Designing a minibinder against an Fe/B12 periplasmic-binding domain-containing protein

Target sequence: MGYGLPALGQGRSGQRTSKGIPDAPPQNDAYGTMAASGGDRVRGDARRRALAGCGSDSDASDKAAGTGSTAAAGAFPVTVEHAFGSTTVDKAPERVVTVGYTDDQTVLAFGVKPVGMTDQYPNPTGQSPDINTQWPWVKDKWGDTKPEVIMKNGDAGPNYEKIAALRPDLIIAVYSEIDRAGYDKLSRIAPTVGRTKAEKELFSAPWQDNALHIAKALGRAEDGAKMVEDIEGKLETAKKDHPEFAGQSAVALSWYENSVAPFTSTDVRGRLLSGIGFTYQTKIDDIAGGSFYTKLSPSASTSSTSTTSSSSTTRRTPRR

Starting binder: MPVFVISYRDSGDSDDRNPIRLTEEEERQLEDLLDELFGDDPGSRVRVIEVDRNGNVKTLEYTI

Predicted complex (target, then binder):
Amino acid sequence: MGYGLPALGQGRSGQRTSKGIPDAPPQNDAYGTMAASGGDRVRGDARRRALAGCGSDSDASDKAAGTGSTAAAGAFPVTVEHAFGSTTVDKAPERVVTVGYTDDQTVLAFGVKPVGMTDQYPNPTGQSPDINTQWPWVKDKWGDTKPEVIMKNGDAGPNYEKIAALRPDLIIAVYSEIDRAGYDKLSRIAPTVGRTKAEKELFSAPWQDNALHIAKALGRAEDGAKMVEDIEGKLETAKKDHPEFAGQSAVALSWYENSVAPFTSTDVRGRLLSGIGFTYQTKIDDIAGGSFYTKLSPSASTSSTSTTSSSSTTRRTPRR
Amino acid sequence: MPVFVISYRDSGDSDDRNPIRLTEEEERQLEDLLDELFGDDPGSRVRVIEVDRNGNVKTLEYTI
């Protein structure tokens, strides 16, 4: 009997969340490019920091000191509070699995290559398989390494058997929709860090909070603070260099189930556009009702912002 | 007032002769969305930045 697949019980939840998840990485040059091209220095320890500060020419010379990056001395044990409780990481993790979308890029920015990751852009209908290791801002950091795909966007949840087979010593599920049951399953495999406690709506935490949260779990809190400061500096520079953005409205959207799906102002894409000076459209926040996106078809008098019979009410906003 | 739209797409199978573009239904939905969100400012120019799963970027110009 093939009913074992239904016994997993998770196929349906992935379906309902398929476009609640960012369809693109928070690719930002500030975040991903920095990780891919120059982030090696942020993974140093106190000793390397003193050396890097002294007049050596280059940043290229720092690569020798950063052969595989290490957490700061004395950083462990570290206890991380998160939405599902408290997780203690006893020592520098060596085998990290990243469940959250883009958590892989954040962990990679701190010099740790995940052994397993979520494939945010699976190609279910496509001509070529994609894996998020090929983005220009990360591919050099990955090199020839090929992590296992432990979840594809749209799956009901992580492949727990595959994760267990990887023998992780830390699981990161920060930019993630896992629930208590998923957290409990992951925690039986390895110490697991869930999303921040302050995150009230899924996927709504500031990217700074998520970066610092992951950095803490890796024993790299100081490197995390420096990364956030550097990225915020670049965003502020972009804002100052482009005063014309302040006169422009912005919205970010994706396409989901044949419908346009704009993101809210608290989604990472909305936060980044505001951060560089655009005025982000906030009418979507009211329509989304606490979600980080909505499906919207207002002028057609049919709505797909929710499923099922509650959508029998046609919504239309006529122009005056 | 100019409107800036970033649009993300899960397809990467455009080619050089037919780059990323909206279908007729997608154009209609985008127009309806822009009308809902920005309709108090008719005639606004819209720059749509389409990003596909492979990181390819296309800019579309549009008027509400």

All structures and effects on binding described here are computed, not measured.

The first trial changes the binder's phenylalanine 4 to tyrosine, isoleucine 6 to methionine, leucine 37 to glutamine and arginine 53 to glutamate. The predicted outcome is a large decline in binding. Originally, binder Phe4 and Ile6 lie in a strand that pairs with target Ser249 to Leu253, and both touch target Leu273, while binder Leu37 rests on target Ile284. Added polarity may disturb these greasy contacts, but the variant cannot be placed reliably enough to tell. The starting design remains the current lead.

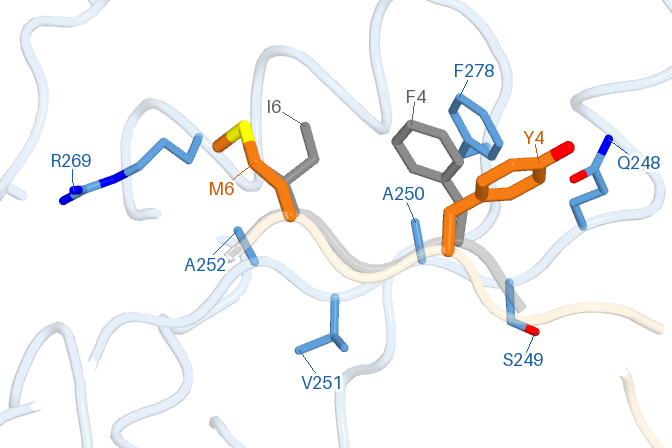
Phenylalanine 4 to tyrosine and isoleucine 6 to methionine, overlaid on the earlier pose near target Val251 and Phe278, with old side chains gray, new ones orange and target residues blue. Only one of the repeated predictions is pictured each time, with dashes for its possible hydrogen bonds; the text counts only contacts that most of the models share.

Next come methionine 1 to valine and tyrosine 8 to phenylalanine, which our model estimates boost binding. Position 1 only grazes the target either way. Without the hydroxyl, binder Phe8 stops touching target Ser254 but keeps its backbone hydrogen bond to Leu253 and its packing against Arg269. A plain ring may suit that arginine better, though the substitutions are not tested separately. Both are carried forward.

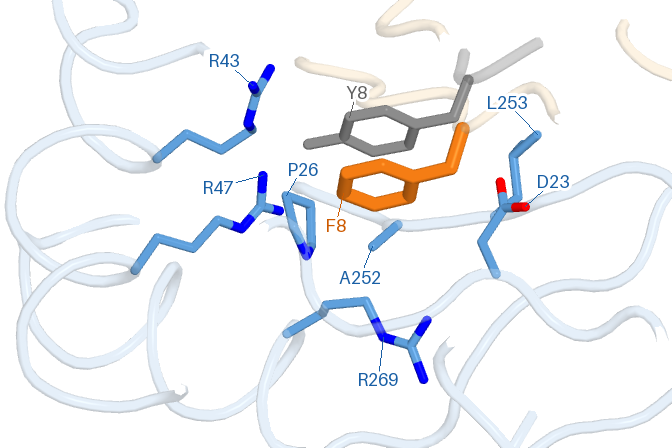
Tyrosine 8 to phenylalanine, near target Leu253 and Arg269.

With phenylalanine 4 to leucine and aspartate 10 to serine, we'd expect binding on par with the current lead's. Binder Leu4 preserves the strand pairing and still reaches target Phe278, but loses Ala250 and Leu273. In the binder's loop, Ser10 picks up target Pro22, possibly offsetting that loss. Neither substitution is kept.

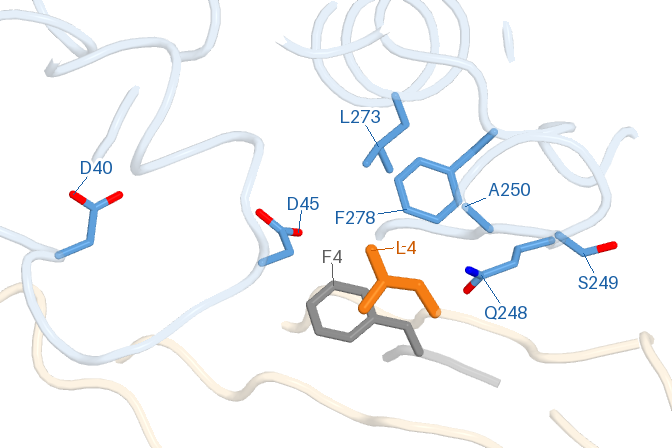
Phenylalanine 4 to leucine, near target Ala250, Leu273 and Phe278.

With valine 3 to serine, arginine 9 to serine, glutamine 29 to glycine and arginine 53 to glutamate in place, the target is predicted to be engaged less well. Binder Gln29, in the helix, had lain against target Trp255 and hydrogen-bonded to the backbone of Asn258 and Val260. Glycine can do neither. The serines also give up packing on target Ser249 and Trp255, and Glu53's new contact with target Trp135 apparently cannot compensate. The current lead stands.

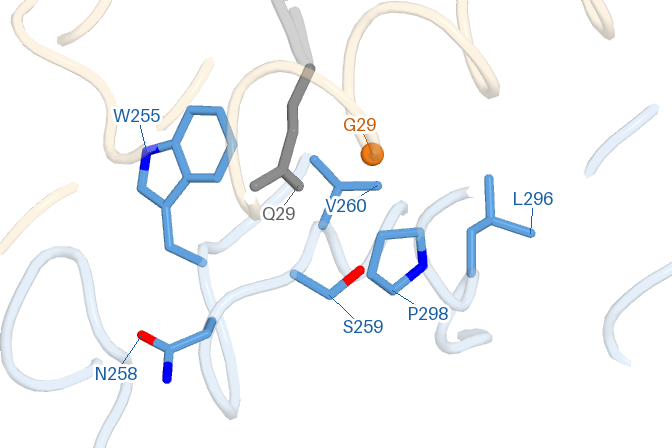
Glutamine 29 to glycine, near target Trp255, Asn258 and Val260.

The next trial makes four substitutions: valine 5 to tryptophan, glutamate 26 to lysine, glutamate 36 to arginine and isoleucine 49 to phenylalanine. Predicted binding falls sharply. Binder Val5 had fitted against target Val251 and Leu253, whereas tryptophan only brushes them and the binder docks differently, suggesting too much bulk. Binder Arg36 trades a backbone hydrogen bond to target Lys283 for contact with Ile287. The variant is dropped.

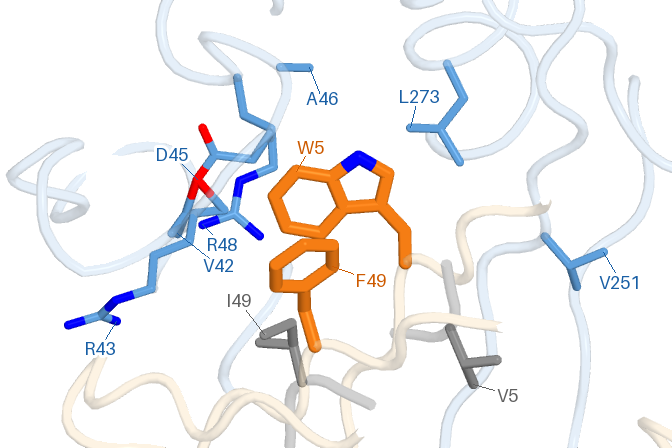
Valine 5 to tryptophan and isoleucine 49 to phenylalanine, with target Val251 and Leu273.

Our model estimates that serine 7 to glutamine, aspartate 10 to glutamine, glutamate 26 to methionine and threonine 59 to isoleucine together greatly diminish binding. Binder Gln7 still hydrogen-bonds to target Trp255, Met26 still touches it, and Gln10 reaches target Tyr121. However, binder Phe4 leaves target Leu273 and Arg9 leaves Trp255. The longer side chain at position 7 may push the strand aside, although the contacts do not fully explain so large a drop. Nothing is kept.

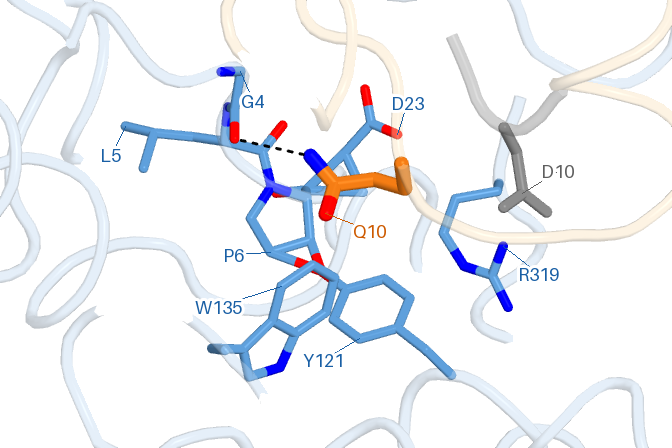
Aspartate 10 to glutamine, near target Tyr121 and Trp135.

For the variant with proline 2 to aspartate and phenylalanine 38 to tyrosine, we'd expect stronger binding than the current lead's. Binder Asp2 loses contact with target Gln248 but maintains the backbone pairing. Binder Tyr38 packs against target Ser249 and Gln281 as phenylalanine did, and adds a hydrogen bond to Ser249. A hydroxyl with a polar partner is a plausible source of the gain. This becomes the current lead.

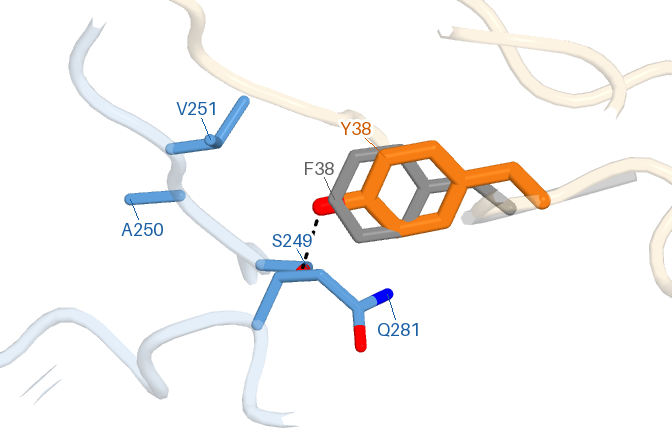
Phenylalanine 38 to tyrosine, near target Ser249 and Gln281.

With phenylalanine 4 to tyrosine and arginine 9 to tyrosine in place, modelled engagement of the target is far poorer. Binder Tyr4 keeps the backbone bonds but exchanges target Leu273 for Gln248, as though its hydroxyl were avoiding the hydrophobic patch. Binder Tyr9 hardly reaches target Trp255, where arginine had packed. Either could be responsible, and both are discarded.

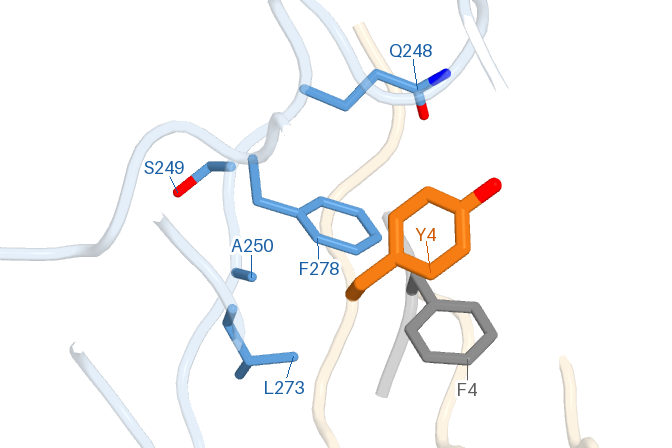
Phenylalanine 4 to tyrosine, near target Gln248, Leu273 and Phe278.

Now the binder receives glutamate 26 to tyrosine, glutamine 29 to tyrosine, tyrosine 38 to serine and arginine 53 to histidine. The computed result is a steep decline in binding. The new rings spread over target Trp255 and Val260, but the hydrogen bonds from binder position 29 to Val260 and from Ser7 to Trp255 disappear. Binder Ser38 also loses target Ser249 and Gln281. Broader packing seemingly does not repay these losses, and the current lead stays.

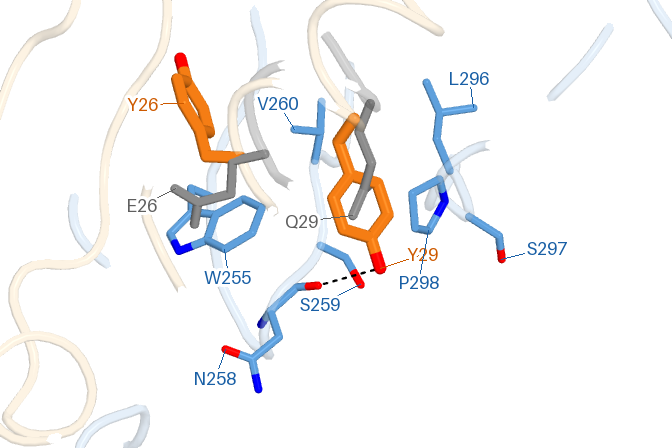
Glutamine 29 and glutamate 26 to tyrosine, with the old binder overlaid on the new pose near target Trp255 and Val260.

Our model estimates that phenylalanine 4 to leucine with glutamate 26 to leucine weakens binding. Binder Leu4 again loses target Ala250 and Leu273. Binder Leu26 extends to target Asn258 and Ser259, while neighboring Gln29 comes off Trp255. Because Leu4 was tolerated earlier, suspicion falls on Leu26, but the surrounding sequence differs too. Neither is retained.

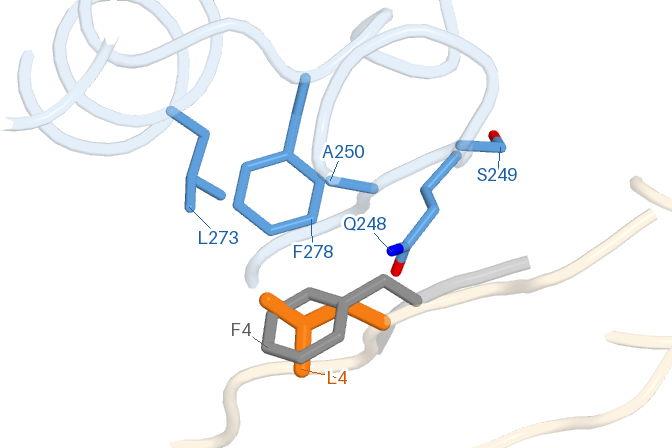
Phenylalanine 4 to leucine, beside target Leu273 and Phe278.

Given aspartate 10 to serine, glycine 12 to alanine, glutamine 29 to lysine and arginine 53 to aspartate, we'd expect binding to surpass the current lead's. Binder Lys29 lets go of target Val260 and Pro298 but still lies on Trp255 and hydrogen-bonds to the Asn258 backbone. The other substituted residues make no lasting contact. In the shifted pose, binder Phe8 and Glu50 gain hydrogen bonds to target Trp255, which may explain the improvement. All four are carried forward.

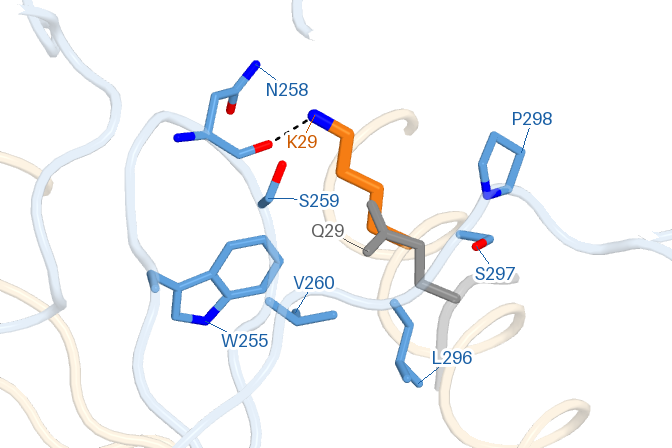
Glutamine 29 to lysine, near target Trp255 and Asn258.

With phenylalanine 4 to aspartate, phenylalanine 8 to glutamate, arginine 9 to lysine and aspartate 32 to serine, the target is predicted to be engaged much less well. The binder adopts another pose, in which none of these positions holds the target. Replacing both rings with charges probably removes the packing that supports the strand pairing. The variant is rejected.

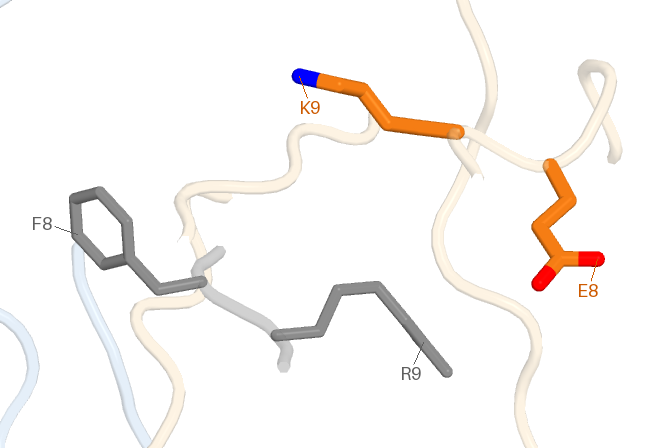
Phenylalanine 8 to glutamate and arginine 9 to lysine, with the old binder overlaid on the new pose and no target residue near enough to draw.

Another trial pairs phenylalanine 8 to leucine with leucine 37 to phenylalanine. The predicted outcome is a decline in binding. Binder Leu8 keeps its backbone bonds but loses target Arg269, perhaps because a flat ring suits arginine better. Binder Phe37 gains target Pro262, Ile287 and Leu296 while losing Val251, so this wider contact does not rescue the pair. The current lead is unchanged.

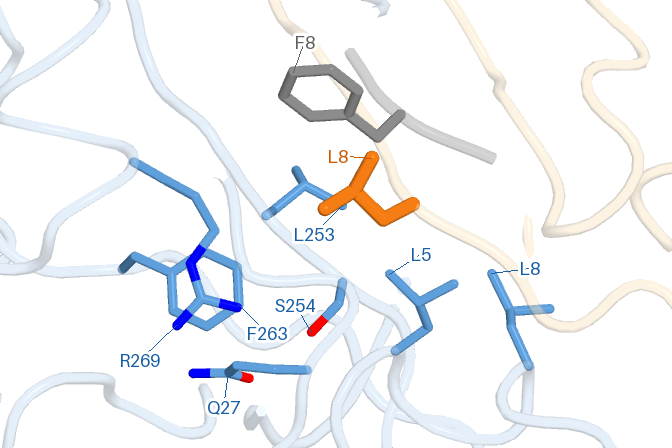
Phenylalanine 8 to leucine, near target Leu253 and Arg269.

Our model estimates that aspartate 2 to serine, lysine 29 back to glutamine, leucine 33 to serine and glutamate 50 to asparagine boost binding. Binder Ser2 restores contact with target Gln248, Gln29 keeps the bond to Asn258, and Ser33 still touches Val260 and Leu296. Binder Asn50 and Phe8 lose their hydrogen bonds to target Trp255, while Leu22 gains packing there and Tyr38 reaches Val251. These mixed changes offer no single explanation. All four are kept.

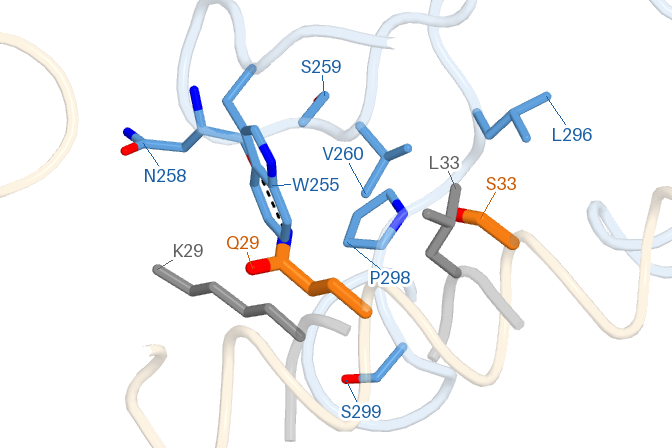
Lysine 29 to glutamine and leucine 33 to serine, near target Trp255, Asn258, Val260 and Leu296.

This design is the best overall, with a confidently modelled interface and far stronger predicted binding than the starting binder.

Final binder: VSVFVISFRSSADSDDRNPIRLTEEEERQLEDSLDELYGDDPGSRVRVINVDDNGNVKTLEYTI

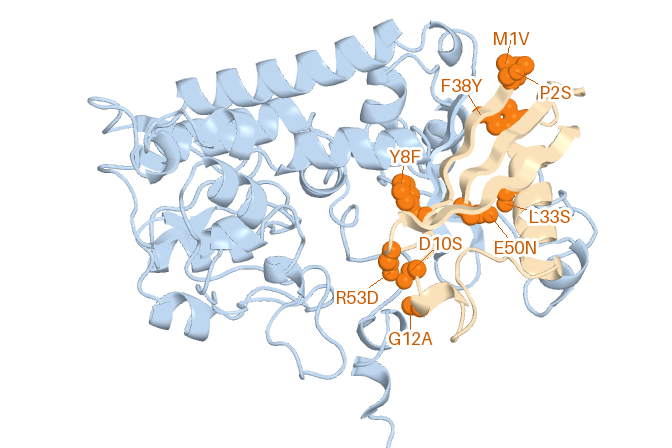
The final complex, with the target pale blue, the binder pale orange and side chains that differ from the start as orange spheres.

The predictions favor a binder whose residues 2 to 8 pair as a strand with target Ser249 to Leu253. They favor phenylalanine at binder position 4 against target Leu273 and Phe278, though leucine is tolerated once, and phenylalanine at 8 against target Arg269. Compact Val5 and Ser7 appear to suit the strand. Around target Trp255, the best design keeps binder Arg9, Glu26 and a flexible hydrogen-bond donor at 29, where glutamine and lysine both reach the Asn258 backbone. Further along the helix, it uses Leu37 against target Ile284 and Tyr38 to hydrogen-bond with Ser249.

Since substitutions always come in groups, the cautions are inferences: avoid polar or charged side chains at binder positions 4 and 8, bulk at 5 and 7, glycine or tyrosine at 29, and a small residue at 38. Extra contact is not reliably favored when it costs the existing packing and hydrogen bonds.